# Sequence variants of a minibinder against an archaeal nucleotidyl transferase domain protein

The target was a polymerase nucleotidyl transferase domain-containing protein from Archaea.

Target sequence: MDRKKALIKDLSIFKNKINKKYSVDKMIFFGSRAKGKPKKDSDIDMVIVSKYFQGKKFRYRPLGMYTYWNLDYPVDFLCYTPEEFDKLKNQVTIVKEAVKEGIEI

Starting binder sequence: SEIIRRALALFEQLVREAREVGQMKYVRLLQEFFADYQRKSRALAPRGAAAQAGLARRVYKALQRQLGVLRREEREERARQ

Backbone model:
Amino acid sequence: MDRKKALIKDLSIFKNKINKKYSVDKMIFFGSRAKGKPKKDSDIDMVIVSKYFQGKKFRYRPLGMYTYWNLDYPVDFLCYTPEEFDKLKNQVTIVKEAVKEGIEI
Amino acid sequence: SEIIRRALALFEQLVREAREVGQMKYVRLLQEFFADYQRKSRALAPRGAAAQAGLARRVYKALQRQLGVLRREEREERARQ
Repeated sequence: MDRKKALIKDLSIFKNKINKKYSVDKMIFFGSRAKGKPKKDSDIDMVIVSKYFQGKKFRYRPLGMYTYWNLDYPVDFLCYTPEEFDKLKNQVTIVKEAVKEGIEI
Repeated sequence: SEIIRRALALFEQLVREAREVGQMKYVRLLQEFFADYQRKSRALAPRGAAAQAGLARRVYKALQRQLGVLRREEREERARQ
């Protein structure tokens, strides 16, 4: 199994694990690792969409996610509500880039 | 190890800055995050110092991002005044 396919499988397991608490609407793996040309210490970049984030400041949202993360990669969680995601995917944003170039998990 | 000490120092700095701006709910969330890290680090001790250092590096990067976000949000709040 190639390394990217193995990582995508592990991310699916992660998504399933967090789904009990977060009811994840969408999770998008993007950035250099999704494109197949990561630098040595490249993060796993993830967009996560859930109603759970409603009413929570942006900086609060990733903290609980790290509790579930056991992969041996640094990770960057970009956490949005469905309403925020729908708006940002239609603007010149990192969310639009993730939708265009990322891999939905 | 050095990265474990750096992660603790950065956590303490982030908590201090969050307290200074009155973000006490954020302080509680940061403390919960770091306590969870400390439990995981203790659980890794039988696997050796390299495993603990790996976790500490990931936590250190997460704390760096959090500090950057806090500082940016505070600059933006001041600019709106």

All structures described here, and the effect of every mutation, were predicted by computation rather than measured.

(1) The first step introduced K40I into the starting design, which served as the baseline. From helix 2 of the binder, K40 had hydrogen-bonded to the backbone of target Y66 and T67. The mutation was predicted to be strongly deleterious, and the binder could no longer be placed reliably on the target. An isoleucine side chain cannot donate hydrogen bonds, which suggested that these backbone contacts helped to anchor the helix.

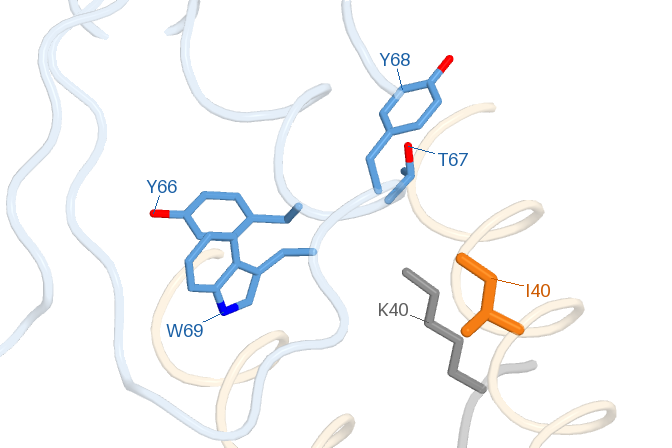
K40I beside target Y66, T67, Y68 and W69, with the old side chain in gray, the new one in orange and target residues in blue. Each close-up shows one of several predicted models, with close polar atoms joined by dashes; only those that persist from model to model count as bonds in the text.

(2) K61V replaced a helix 3 lysine that formed a salt bridge with target D43, hydrogen-bonded to the backbone of target D41 and lay against target P74. This change was predicted to be deleterious and was not kept. No dependable model of the complex emerged, but a short, uncharged valine presumably could not engage this acidic loop as lysine had.

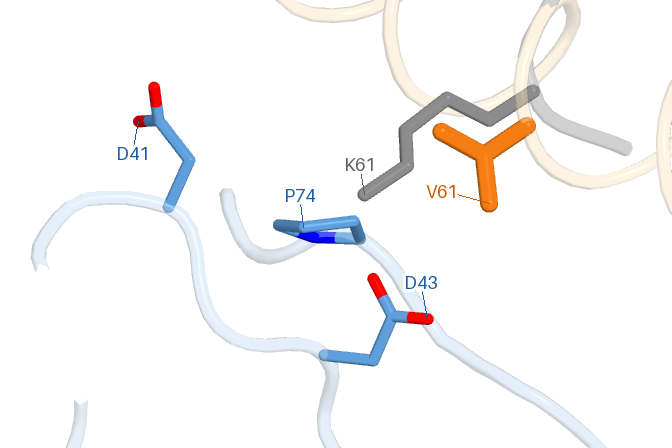
K61V with target D41, D43 and P74.

(3) R57F altered a helix 3 arginine that had no persistent contact with the target. Predicted to be beneficial, it became part of the baseline. The phenylalanine rested against target D41 and P74, and the gain probably came from the new packing, since aromatic rings pair well with proline. This apparently outweighed the loss of hydrogen bonds from binder Q23 to target Y60 and from binder K61 to the backbone of target D41.

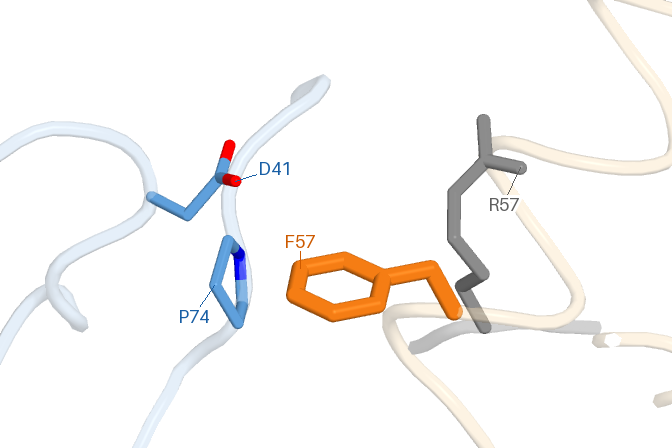
R57F with target D41 and P74.

(4) In helix 3, A62M lengthened a small side chain that sat against target Y66. The effect was predicted to be deleterious, so alanine stayed. Methionine reached target L63 as well as Y66, and binder K61 regained its bond to the backbone of target D41. However, binder F33 lost contact with target L63, and binder K40 lost its bond to the backbone of target Y66. The extra bulk seemed to come at the expense of the fit of helix 2.

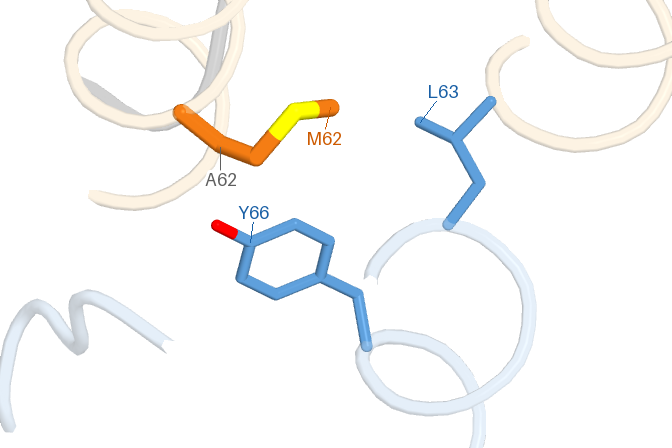
A62M with target L63 and Y66.

(5) K25E reversed the charge of a helix 2 residue that touched target Y60. The reversal was predicted to be neutral and left the baseline unchanged. Glutamate lay against the same tyrosine, suggesting that the contact relied on the aliphatic stem common to both side chains and cared little about the terminal charge.

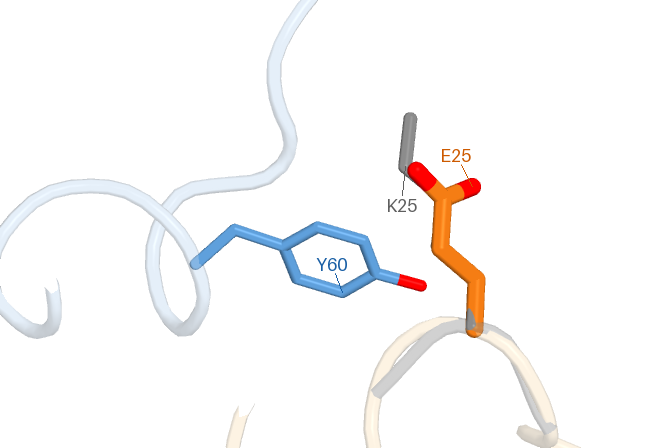
K25E next to target Y60.

(6) E73Q removed the charge from a helix 3 glutamate that lay along target R59 and formed a salt bridge with it. The mutation was predicted to be deleterious and was set aside. Glutamine still touched the arginine and hydrogen-bonded to it, but a neutral amide was probably a poor substitute for the ion pair. Binder K40 also lost its bond to the backbone of target Y66, which may have contributed.

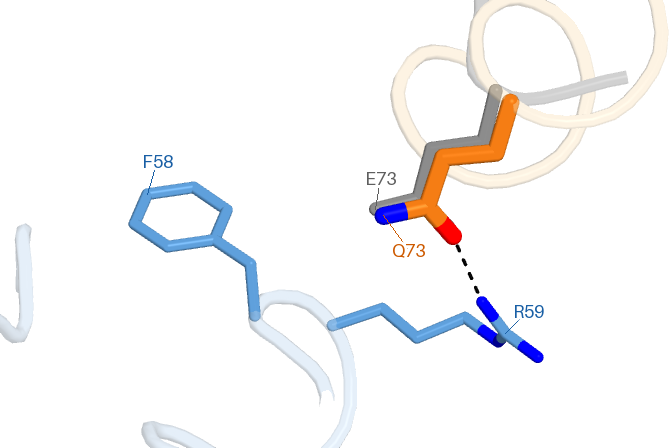
E73Q with target F58 and R59.

(7) R58I replaced a helix 3 arginine that lay across target D72, Y73 and P74, forming a salt bridge with D72 and a hydrogen bond to the backbone of target L71. This step was predicted to be strongly beneficial, and I58 joined F57 in the baseline. Isoleucine kept the packing against target D72, Y73 and P74 but made neither polar interaction, while binder D36 lost contact with target T67. A compact hydrophobic group probably suited the tyrosine and proline rings better than a flexible, charged one that is costly to withdraw from water.

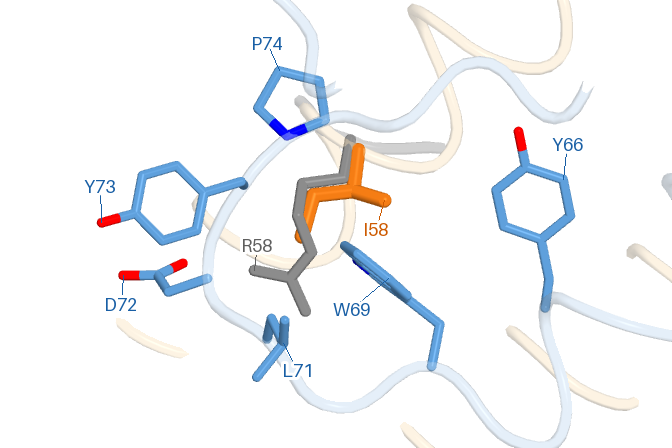
R58I among target Y66, W69, L71, D72, Y73 and P74.

(8) A62P returned to the helix 3 alanine facing target Y66. Proline was predicted to be strongly deleterious here and was rejected. The binding arrangement became uncertain, so no new contacts could be assigned. Proline lacks the backbone amide hydrogen needed within a helix, and it probably distorted a segment that carried much of the interface.

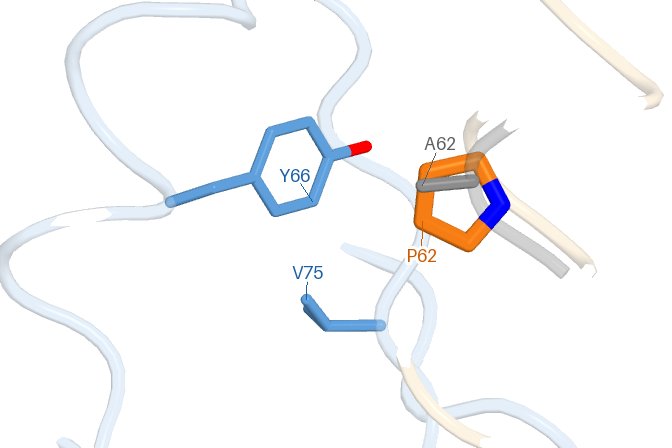
A62P with target Y66 and V75.

(9) G54R added a long side chain to helix 3, where glycine had made no lasting contact with the target. The addition was predicted to be neutral and was not carried forward. The arginine nevertheless formed a salt bridge with target D41, lay against target D72 and hydrogen-bonded to its backbone. These interactions may only have repaid the cost of ordering and partly desolvating the side chain.

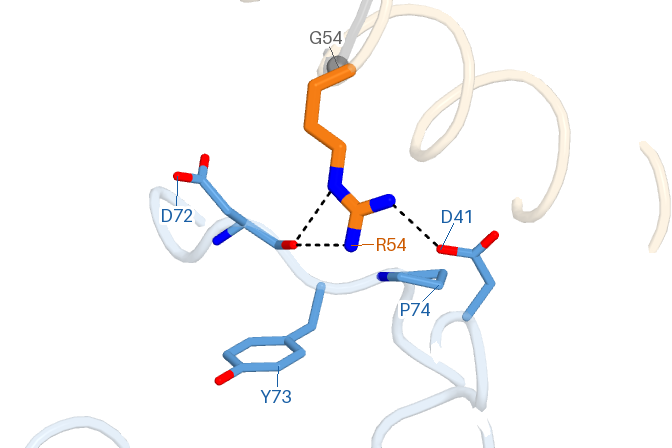
G54R with target D41, D72, Y73 and P74.

(10) I58K put a positive charge at the binder position where isoleucine covered target D72, Y73 and P74. It was predicted to be strongly deleterious, and the baseline kept I58. Lysine hydrogen-bonded to the backbone of target L71, as arginine had, but packed only against target Y73, and binder K40 lost its bond to the backbone of target Y66. Both basic residues thus fared much worse than isoleucine, supporting the inference that this site rewarded nonpolar packing.

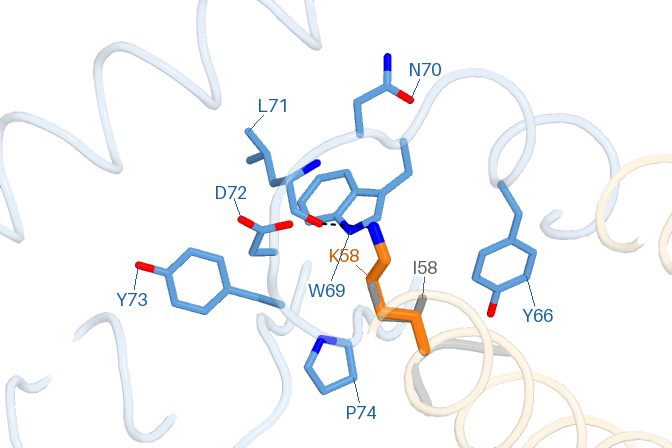
I58K with target Y66 and the loop from W69 to P74.

(11) K40D placed an acid at the helix 2 position where lysine touched target T67 and bonded to the backbone of target Y66 and T67. The exchange was predicted to be strongly deleterious and was discarded. As with isoleucine, no reliable placement of the binder resulted. Nonpolar and acidic replacements shared an inability to donate side-chain hydrogen bonds to backbone carbonyls, which was the likely cause in both cases.

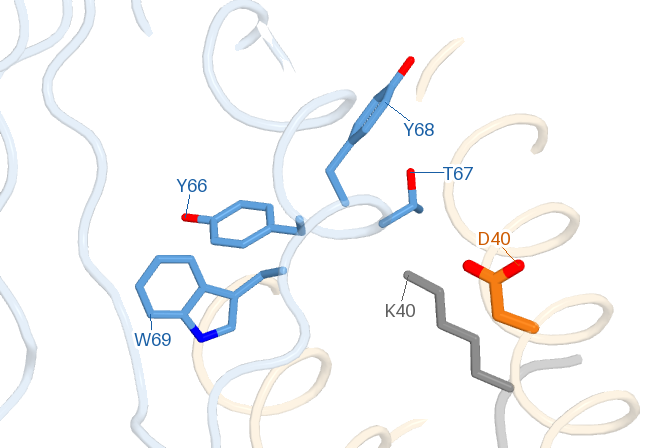
K40D with target Y66, T67, Y68 and W69.

(12) L29R exchanged a helix 2 leucine that rested on target Y60. The outcome was predicted to be strongly deleterious, and leucine was retained. Arginine still touched the tyrosine, and the backbone of binder Y26 gained a hydrogen bond to it, but binder K25 no longer reached it. A longer, charged side chain may have disturbed the close nonpolar fit around the ring.

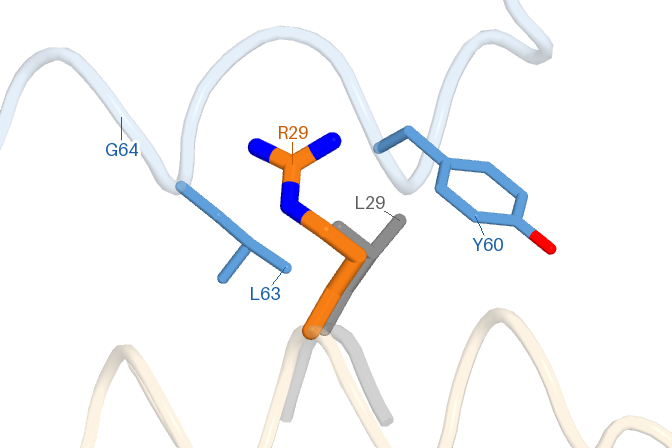
L29R with target Y60, L63 and G64.

(13) A62K introduced a long, basic side chain where the binder's alanine met target Y66. Predicted to be strongly deleterious, it was not adopted. The complex could not be modelled with confidence. Together with the methionine and proline variants, this suggested a tight space best filled by a small, uncharged, helix-forming residue.

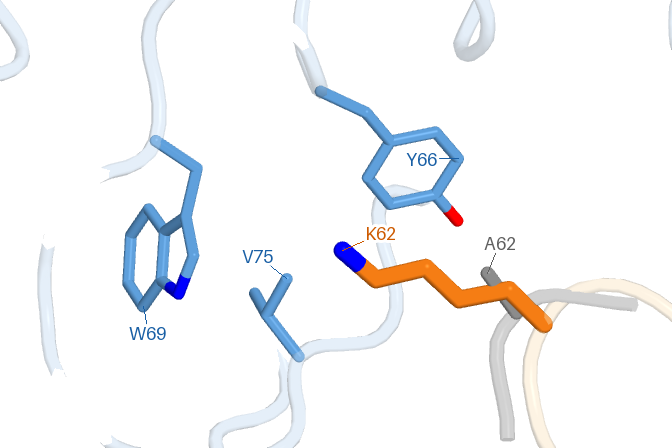
A62K with target Y66, W69 and V75.

(14) L29Y substituted an aromatic ring for the binder leucine lying against target Y60. This mutation was predicted to be strongly deleterious, leaving the baseline as it was. The new tyrosine contacted target Y60, but binder K25 again lost its contact with that residue. Because charged and aromatic replacements behaved alike, the size and shape of leucine probably mattered more than its lack of charge alone.

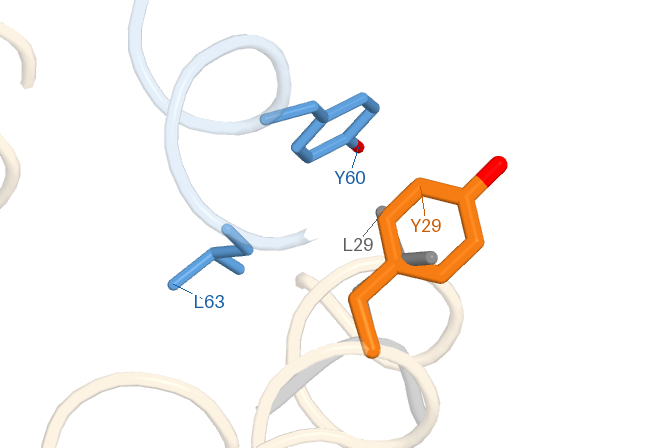
L29Y with target Y60 and L63.

(15) Q23D changed a glutamine in the loop before helix 2 that touched target R59 and hydrogen-bonded to it. The change was predicted to be beneficial and entered the baseline alongside F57 and I58. Aspartate formed salt bridges with target K57 and R59, and it both hydrogen-bonded to and lay against target Y60. Its negative charge probably complemented this basic patch better than the neutral amide had.

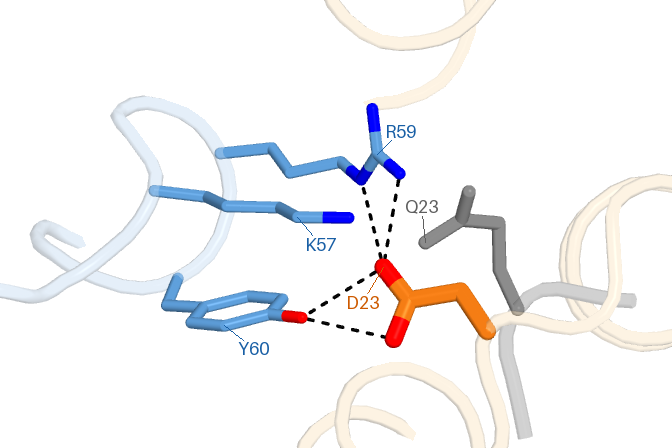
Q23D with target K57, R59 and Y60.

(16) L67A shortened a helix 3 leucine that made no consistent contact with the target. The truncation was predicted to be neutral and was not kept. Alanine likewise stayed out of the interface, and as a good helix former it presumably preserved the local structure.

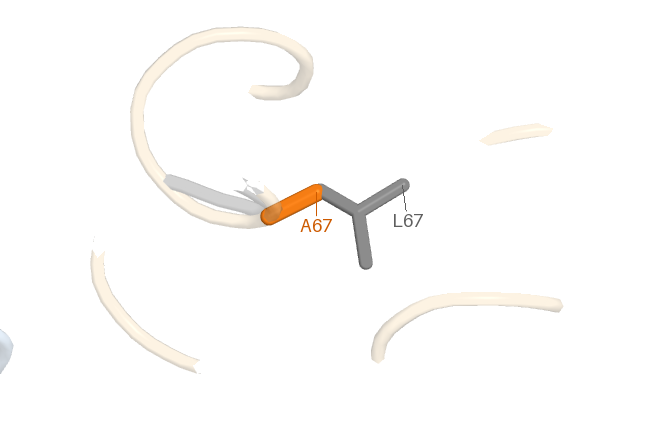
L67A in the binder, with no target residue near enough to be drawn.

(17) R65K replaced a helix 3 arginine that lay against target D43 and D76 and formed salt bridges with both. Lysine was predicted to be neutral, so the baseline retained arginine. The new residue kept the salt bridge to target D43 and still touched target D76, implying that the lost ion pair with D76 had contributed little.

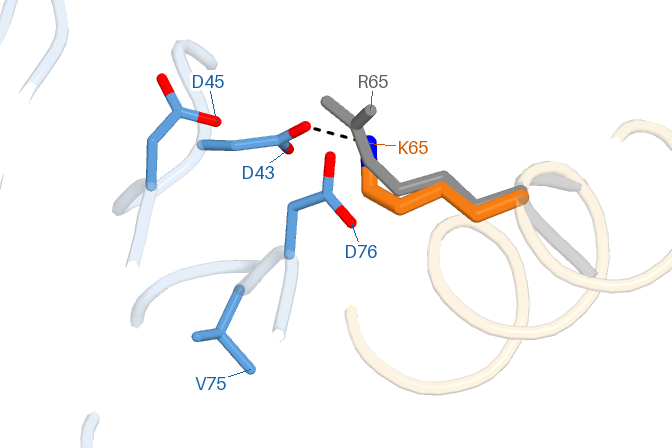
R65K with target D43, D45, V75 and D76.

(18) R65G removed the whole side chain of the same binder arginine, the partner of target D43 and D76. This too was predicted to be neutral, and the baseline was unchanged. Glycine made no sustained contact with the target. The contacts alone did not explain this tolerance, although salt bridges often yield little net energy when water competes for the charges.

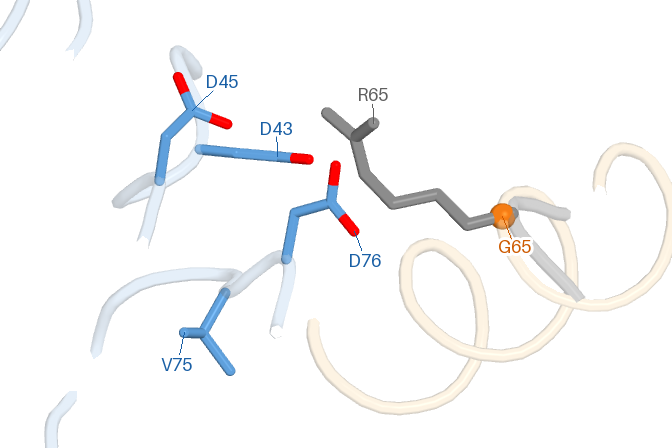
R65G with target D43, D45, V75 and D76.

The best design overall carried Q23D/R57F/R58I, a combination predicted to be strongly beneficial relative to the start, and its interface was modelled with confidence.

Final binder sequence: SEIIRRALALFEQLVREAREVGDMKYVRLLQEFFADYQRKSRALAPRGAAAQAGLAFIVYKALQRQLGVLRREEREERARQ

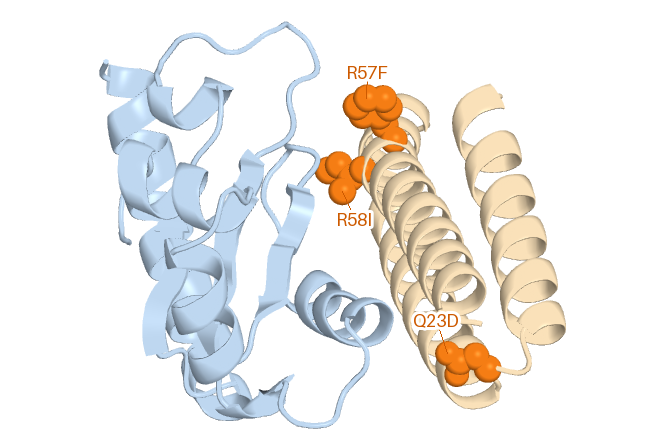
The final complex, with the target in pale blue, the binder in pale orange and the side chains that differ from the start as orange spheres.

Taken together, the predictions favored hydrophobic side chains against the target loop around Y73 and P74, with an aromatic ring at binder position 57 and, above all, isoleucine in preference to a basic residue at 58. They also favored acids at the target's basic patch, where binder D23 paired with target K57 and R59, and binder E73 with target R59. Lysine was preferred at binder position 40, bonding to the backbone of target Y66 and T67, and at position 61, opposite target D43. Close fit appeared to matter for binder L29 against target Y60 and for binder A62 against target Y66. Binder Y26, L30 and F33 covered target L63, although their importance was not tested.

The predictions argued against larger residues at binder positions 29 and 62, proline at 62, positive charge at 58, and loss of the charged side chains at 40, 61 and 73. The mutations tried at binder positions 25, 54, 65 and 67 made little difference, even when they created or removed salt bridges. Charge pairing was therefore favored at particular sites, notably around target R59, whereas nonpolar packing was favored over target Y73 and P74.